Designing a minibinder for a turbot C1q domain-containing protein

One isoleucine, on a strand of the C1q domain-containing protein from Scophthalmus maximus, touches both helices and a strand of our 64-residue starting binder. Every structure and binding outcome here is a computer prediction, not a measurement.

Target sequence: MERKLEKLEEKLKELEDKMKQSGKGKVAFSVAAEQGGAVGPLSANTTLRFNTEMSNVDNVFNLNTGIFTAPVDGLYYFTFFYRTPANQESMLILYKNGREVLKSSETERYYGGTETAGNAAILKLKADDELYLTLPAGNSIWAAGRQTTFSGFLYDRHSS

Starting binder: MEFDRDSLEFLAQAFALTYLRARLRGRSVTFEFVVESDDEEEREFLESVKRRARELAEEVLRRR

Each variant is compared with the parent sequence, the best design so far, and its swaps are kept only where stated. Swaps are always in the binder.

Problem: Binder Ser37, in a loop, rests against target Lys124. Is predicted binding worse or better with S37D?

Solution: Much worse. No reliable bound structure emerges. An acid beside a lysine looks attractive, but this loop may need serine's small size.

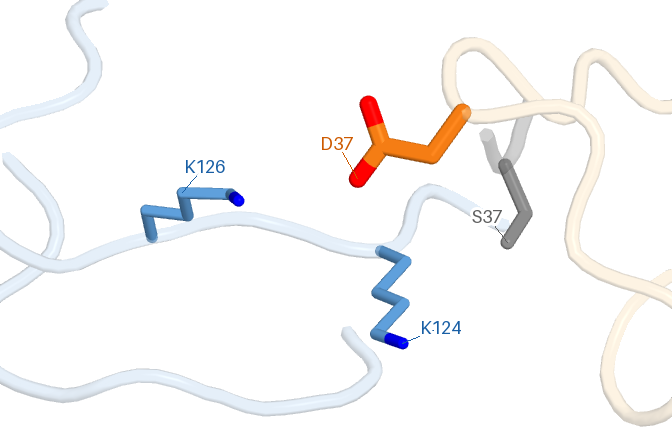
S37D near target Lys124 and Lys126, with the old side chain gray, the new one orange and target residues blue. Here and below, any dashes link polar atoms that lie close in one sampled model; only those that persist from model to model count as bonds in the text.

Problem: Binder Phe10 touches target Met19, Phe153 and Tyr155, Val29 grazes Thr116, Thr30 hydrogen-bonds to Ser105, and Val34 meets Val101 and Leu102. What happens to predicted binding with F10Y+V29L+T30K+V34Y?

Solution: It weakens. Tyr10 keeps the same partners and Tyr34 adds target Ala121 and Leu123, but Lys30 loses the hydrogen bond. No single swap can be blamed.

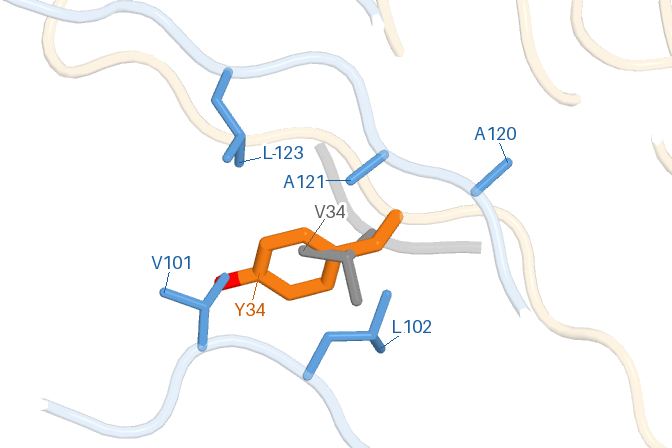
V34Y with target Val101, Leu102, Ala120, Ala121 and Leu123.

Problem: Binder Met1 hydrogen-bonds to target Asp156, Ala22 brushes Phe81, Arg27 lies against Tyr110, and Phe31 covers Gly118 and Asn119. True or false: M1K+A22R+R27Y+F31W is predicted to outperform the parent sequence.

Solution: False, it falls far behind, with no dependable placement on the target. The larger side chains at 22 and 31 may crowd the interface.

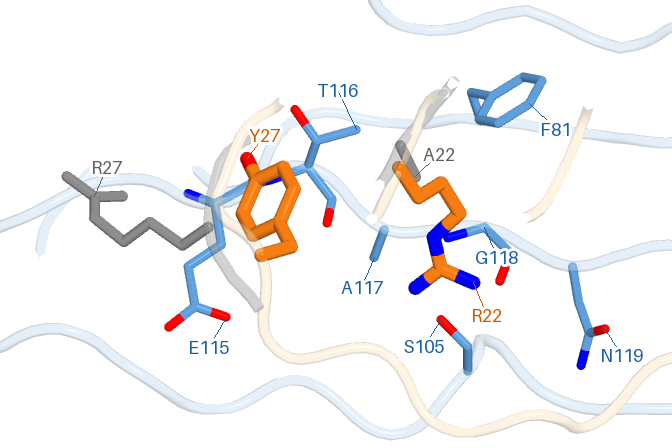
R27Y and A22R, overlaid on the parent's pose, near target Phe81, Ser105 and Glu115 through Asn119.

Problem: Binder Glu36, in the second strand, pairs its backbone with target Ile122 and Lys124 and touches Leu123. Would E36I make a stronger or weaker candidate?

Solution: Weaker, the prediction suggests. Those contacts all survive, so they do not explain the drop. A nonpolar side chain may be poorly suited to the nearby target Lys96.

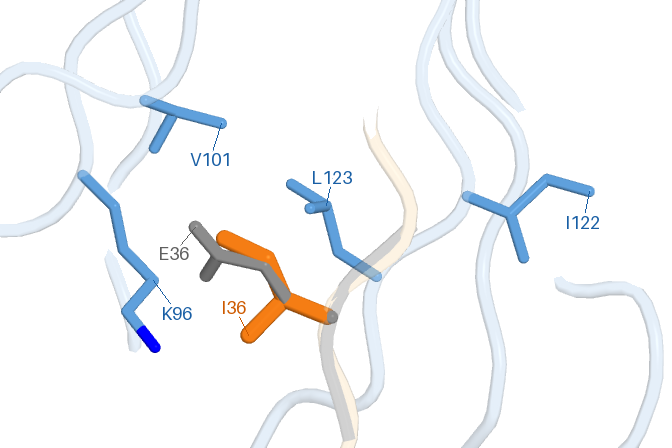
E36I with target Lys96, Val101, Ile122 and Leu123.

Problem: Binder Asp38, in a loop, forms a salt bridge with target Lys124. Assess whether D38T damages predicted binding.

Solution: It does; binding suffers. Thr38 only grazes the lysine. Losing the charge pair probably costs more than a new one, between binder Arg25 and target Glu9, returns.

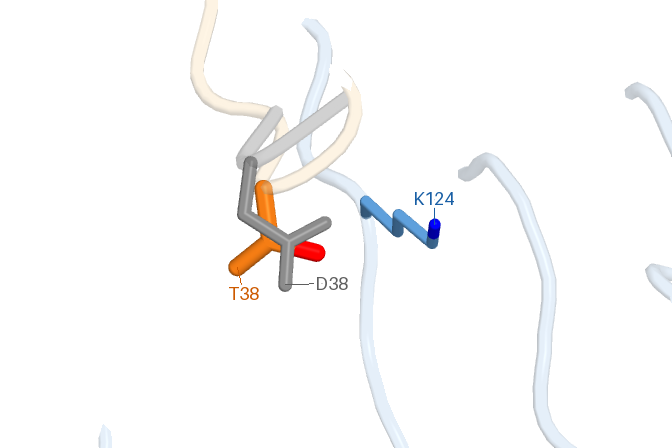
D38T beside target Lys124.

Problem: Binder Val34, in the second strand, touches target Val101 and Leu102 and pairs with the Ile122 backbone. Is V34G predicted to bind worse than the parent sequence?

Solution: No, it is better, and it becomes the parent. Gly34 gives up side-chain packing but hydrogen-bonds to the backbones of both target Ala120 and Ile122, while binder Glu36 gains a salt bridge to target Lys96. Removing the side chain probably lets the strands sit closer.

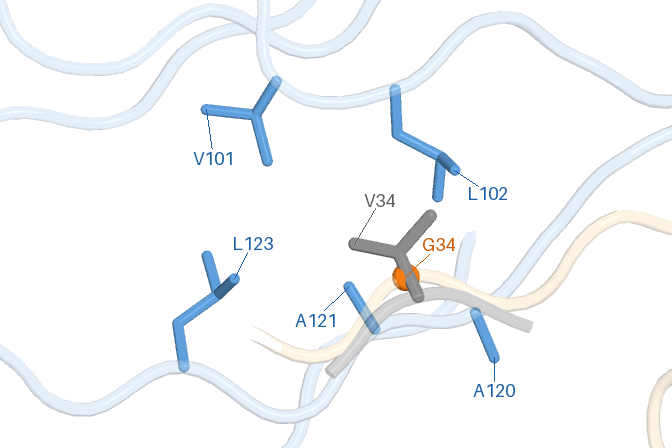
V34G with target Val101, Leu102, Ala120, Ala121 and Leu123.

Problem: Binder Arg25 touches target Thr116, Phe31 covers Ser105, Gly118 and Asn119, Val35 skims Ile122, and Leu46 meets Leu75 and Ile122. Is predicted binding worse or better with R25I+F31S+V35W+L46W?

Solution: Much worse, and the binding geometry is uncertain. Two tryptophans near target Ile122 may be too bulky, though the other swaps could contribute.

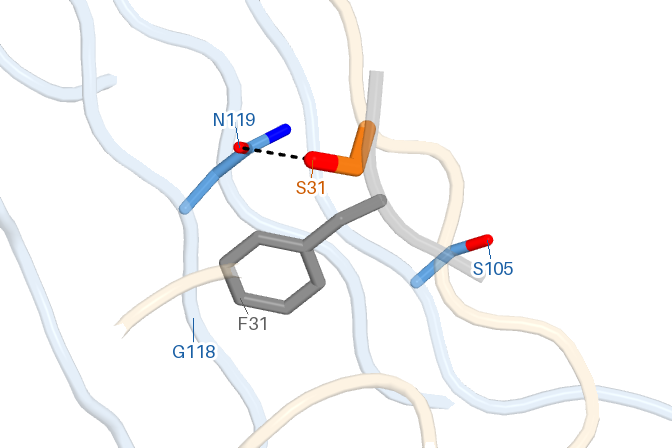
F31S with target Ser105, Gly118 and Asn119.

Problem: Binder Glu36 now forms salt bridges with target Lys96 and Arg99. What happens to predicted binding if we go with E36Y?

Solution: It weakens sharply. Tyr36 keeps the backbone pairing but loses both bridges. As with isoleucine, a largely nonpolar side chain seems mismatched to these basic neighbors.

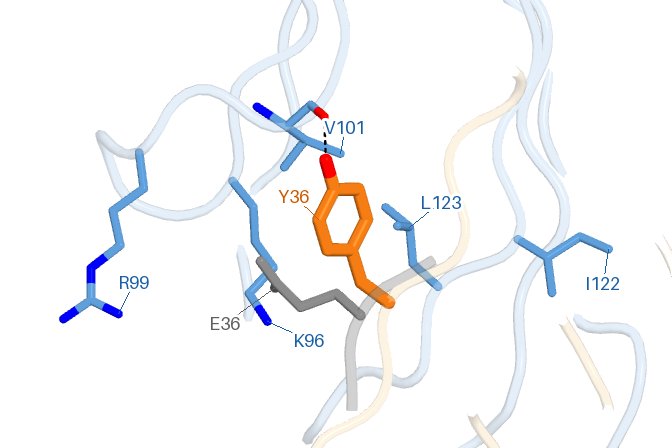
E36Y with target Lys96, Arg99, Val101, Ile122 and Leu123.

Problem: Binder Arg21 touches target Phe81, Asp39 brushes Lys124, Glu42 hydrogen-bonds to His158, and Arg64 sits by the like-charged Lys4. True or false: R21A+D39N+E42I+R64A is predicted to outperform the parent sequence.

Solution: False, it underperforms. Ala64 removes the repulsion, but Ile42 trades its hydrogen bond for contact with target Lys124. That loss may matter, although no variant isolates it.

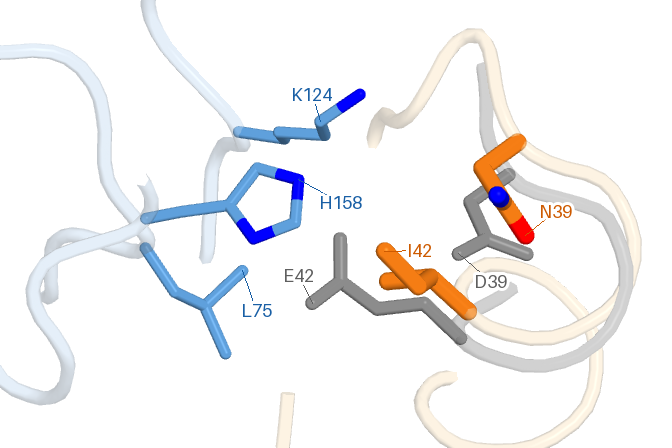
E42I and D39N with target Leu75, Lys124 and His158.

Problem: Binder Ser37 still leans on target Lys124. Would S37N make a stronger or weaker candidate?

Solution: Far weaker, by prediction. Asn37 holds no lasting contact with the target. Since neutral asparagine fares badly just as aspartate does, size or shape is a likelier cause than charge.

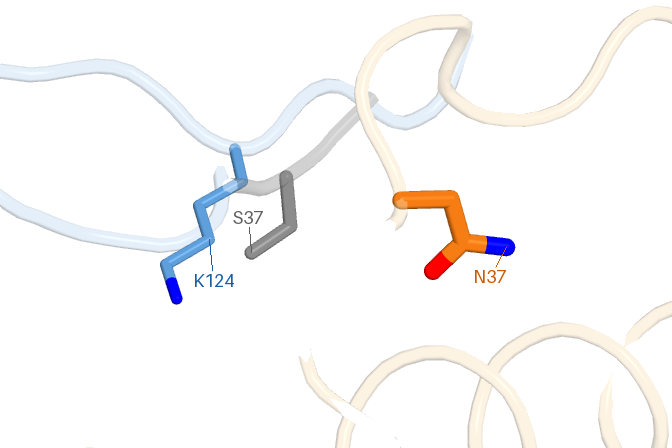
S37N beside target Lys124.

Problem: Binder Val35, in the second strand, makes only glancing contact with target Ile122. Assess whether V35I damages predicted binding.

Solution: It doesn't; binding is roughly stable, and the parent stays. Ile35 merely skims target Ile122 and Leu123, so the extra carbon apparently finds little to grip.

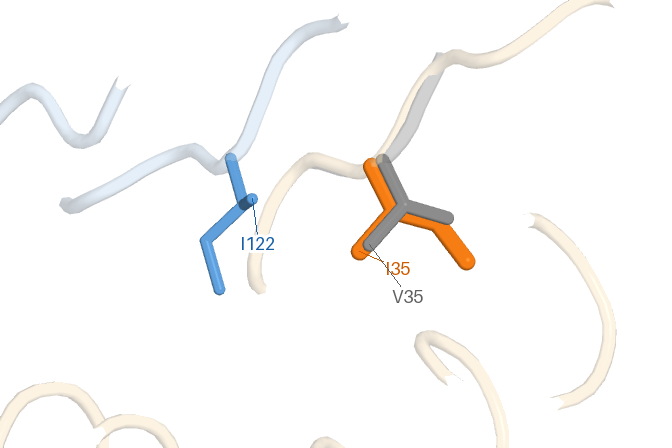
V35I beside target Ile122.

Problem: Binder Gln13 has no regular partner, Arg25 touches target Thr116, Arg27 contacts Tyr110 and Glu115, and Gly34 pairs with Ala120 and Ile122. Is Q13R+R25P+R27P+G34A predicted to bind worse than the parent sequence?

Solution: Yes, far worse. Ala34 keeps the pairing and Arg13 reaches target Leu8 and Lys11, but both prolines lose touch with the target. Proline lacks a backbone NH and may distort the helix and strand here.

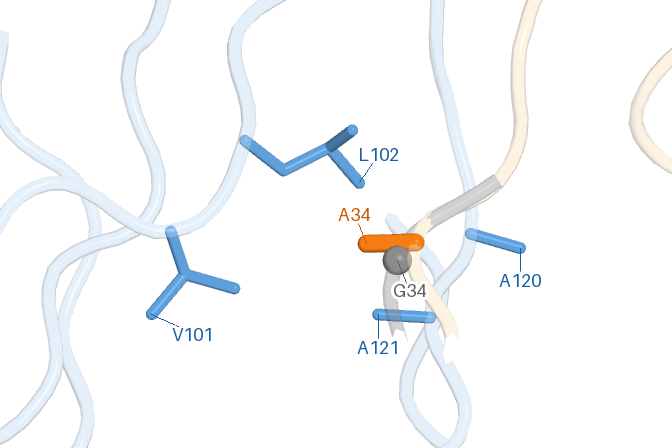
G34A with target Val101, Leu102, Ala120 and Ala121.

Problem: Binder Phe31, in the loop between the strands, covers target Ser105, Gly118 and Asn119. Is predicted binding worse or better with F31M?

Solution: Better, and this becomes the parent. Met31 retains target Ser105 and Asn119 but not Gly118, so added contact is not the explanation. A flexible chain may fit this surface more easily than a rigid ring.

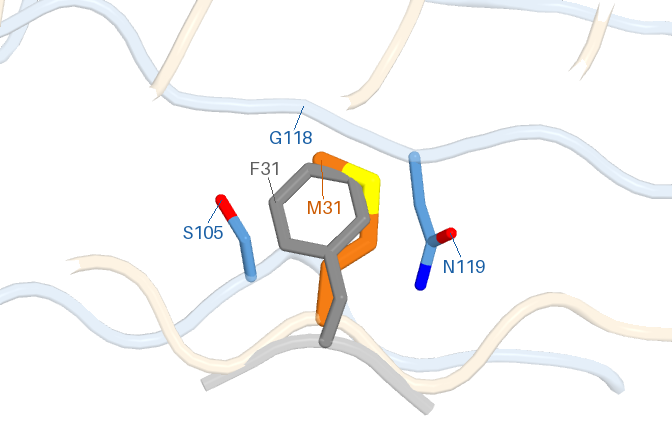
F31M with target Ser105, Gly118 and Asn119.

Problem: Binder Glu36 makes a salt bridge with target Lys96. What happens to predicted binding with E36Q?

Solution: It is roughly unchanged, so glutamate stays. Gln36 hydrogen-bonds to the same lysine and keeps the backbone pairing. A polar partner of this length seems sufficient, even without charge.

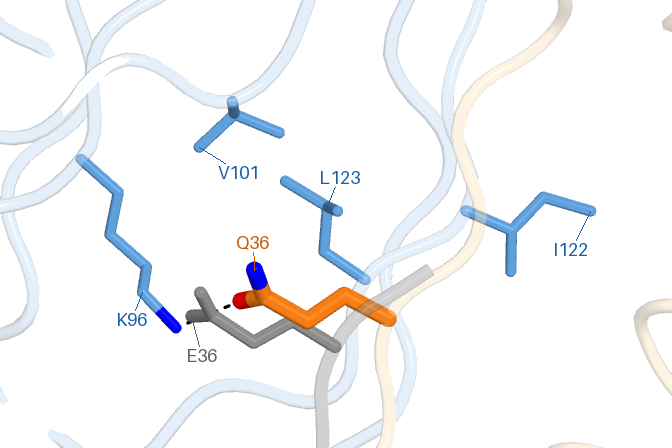
E36Q with target Lys96, Val101, Ile122 and Leu123.

Problem: Binder Phe10 touches target Met19, Ser22, Phe153 and Tyr155, Leu17 meets Leu12 and Glu16, Glu42 rests on Leu75, and Arg63 sits near Lys11. True or false: F10I+L17I+E42S+R63D is predicted to outperform the parent sequence.

Solution: False, it does far worse. Ile10 keeps only target Met19, Ser42 leaves Leu75, and binder Thr18 loses its hydrogen bond to target Thr79. Lost aromatic packing is one plausible cause among these changes.

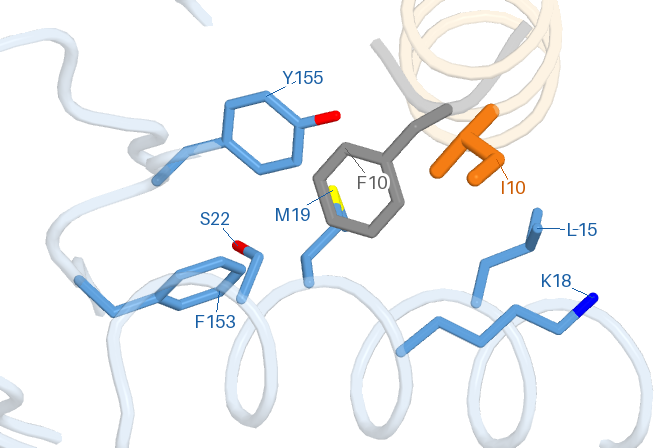
F10I with target Leu15, Lys18, Met19, Ser22, Phe153 and Tyr155.

Problem: Binder Val49, in the second helix, grazes target Ile122. Would V49F make a stronger or weaker candidate?

Solution: Much weaker, the prediction indicates, with no trustworthy complex. The ring may crowd the interface or the binder's own core.

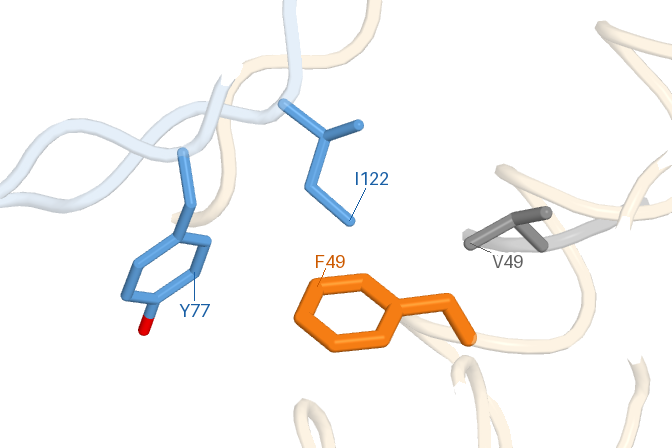
V49F with target Tyr77 and Ile122.

Problem: Binder Ala14 touches target Met19 and Tyr77, Ala22 brushes Thr116, and the backbones of Gly26 and Thr30 hydrogen-bond to target Glu115 and Glu106, respectively. Assess whether A14L+A22V+G26N+T30V damages predicted binding.

Solution: It doesn't; binding improves, and all four swaps are kept. Leu14 packs against target Leu15, Tyr77 and Phe153, and Val22 against Phe81, Thr116 and Ala117. Asn26 hydrogen-bonds to target Tyr110 and Thr116, while Val30 keeps its pairing. Fuller packing and new hydrogen bonds probably help, though the credit cannot be divided.

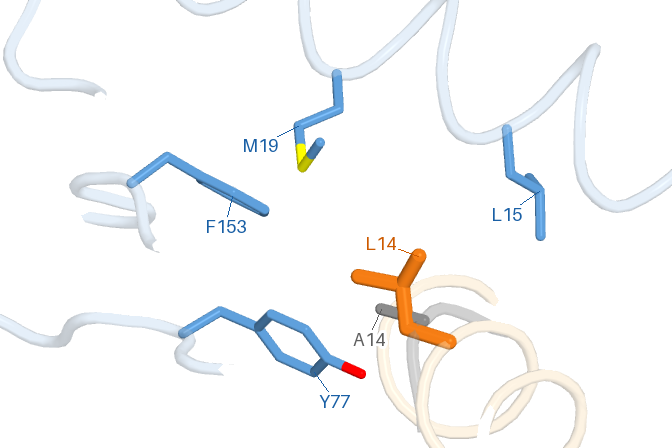
A14L with target Leu15, Met19, Tyr77 and Phe153.

The best design overall carries A14L+A22V+G26N+T30V+F31M+V34G. It is predicted to bind far better than the starting binder, with a confidently modelled interface.

Final binder: MEFDRDSLEFLAQLFALTYLRVRLRNRSVVMEFGVESDDEEEREFLESVKRRARELAEEVLRRR

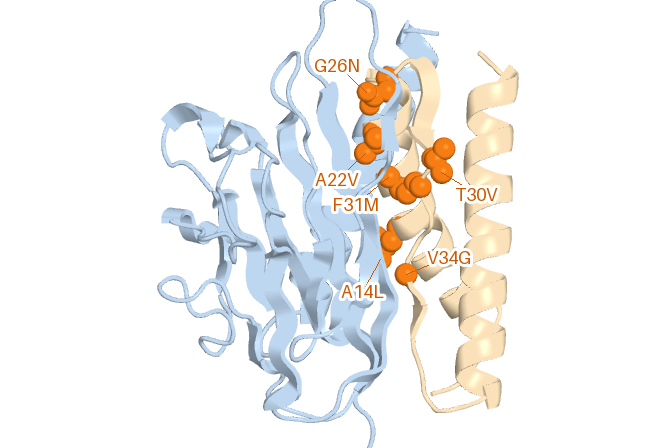
The final complex, with the target pale blue, the binder pale orange and side chains that differ from the start as orange spheres.

The predictions favor a binder that lays a largely nonpolar helix face across target Tyr77, Phe81, Ile122 and Tyr155. Binder Phe10, Leu11, Leu14, Phe15 and Val22 supply that face, Thr18 hydrogen-bonds to target Tyr77 and Thr79, and binder Leu17 and Leu46 add packing on either side. They also favor backbone pairing with target Glu106, Glu108, Ala120, Ile122 and Lys124, with glycine at binder position 34 and flexible methionine at 31.

Near the target's lysines, the preferred binder residues are glutamate or glutamine at 36, small serine at 37 and acidic aspartate at 38. The predictions argue against largely nonpolar side chains at 36, aspartate or asparagine at 37 and a bulky ring at 49. Prolines at 25 and 27 and tryptophans at 31, 35 and 46 also look risky, though they appear only alongside other swaps.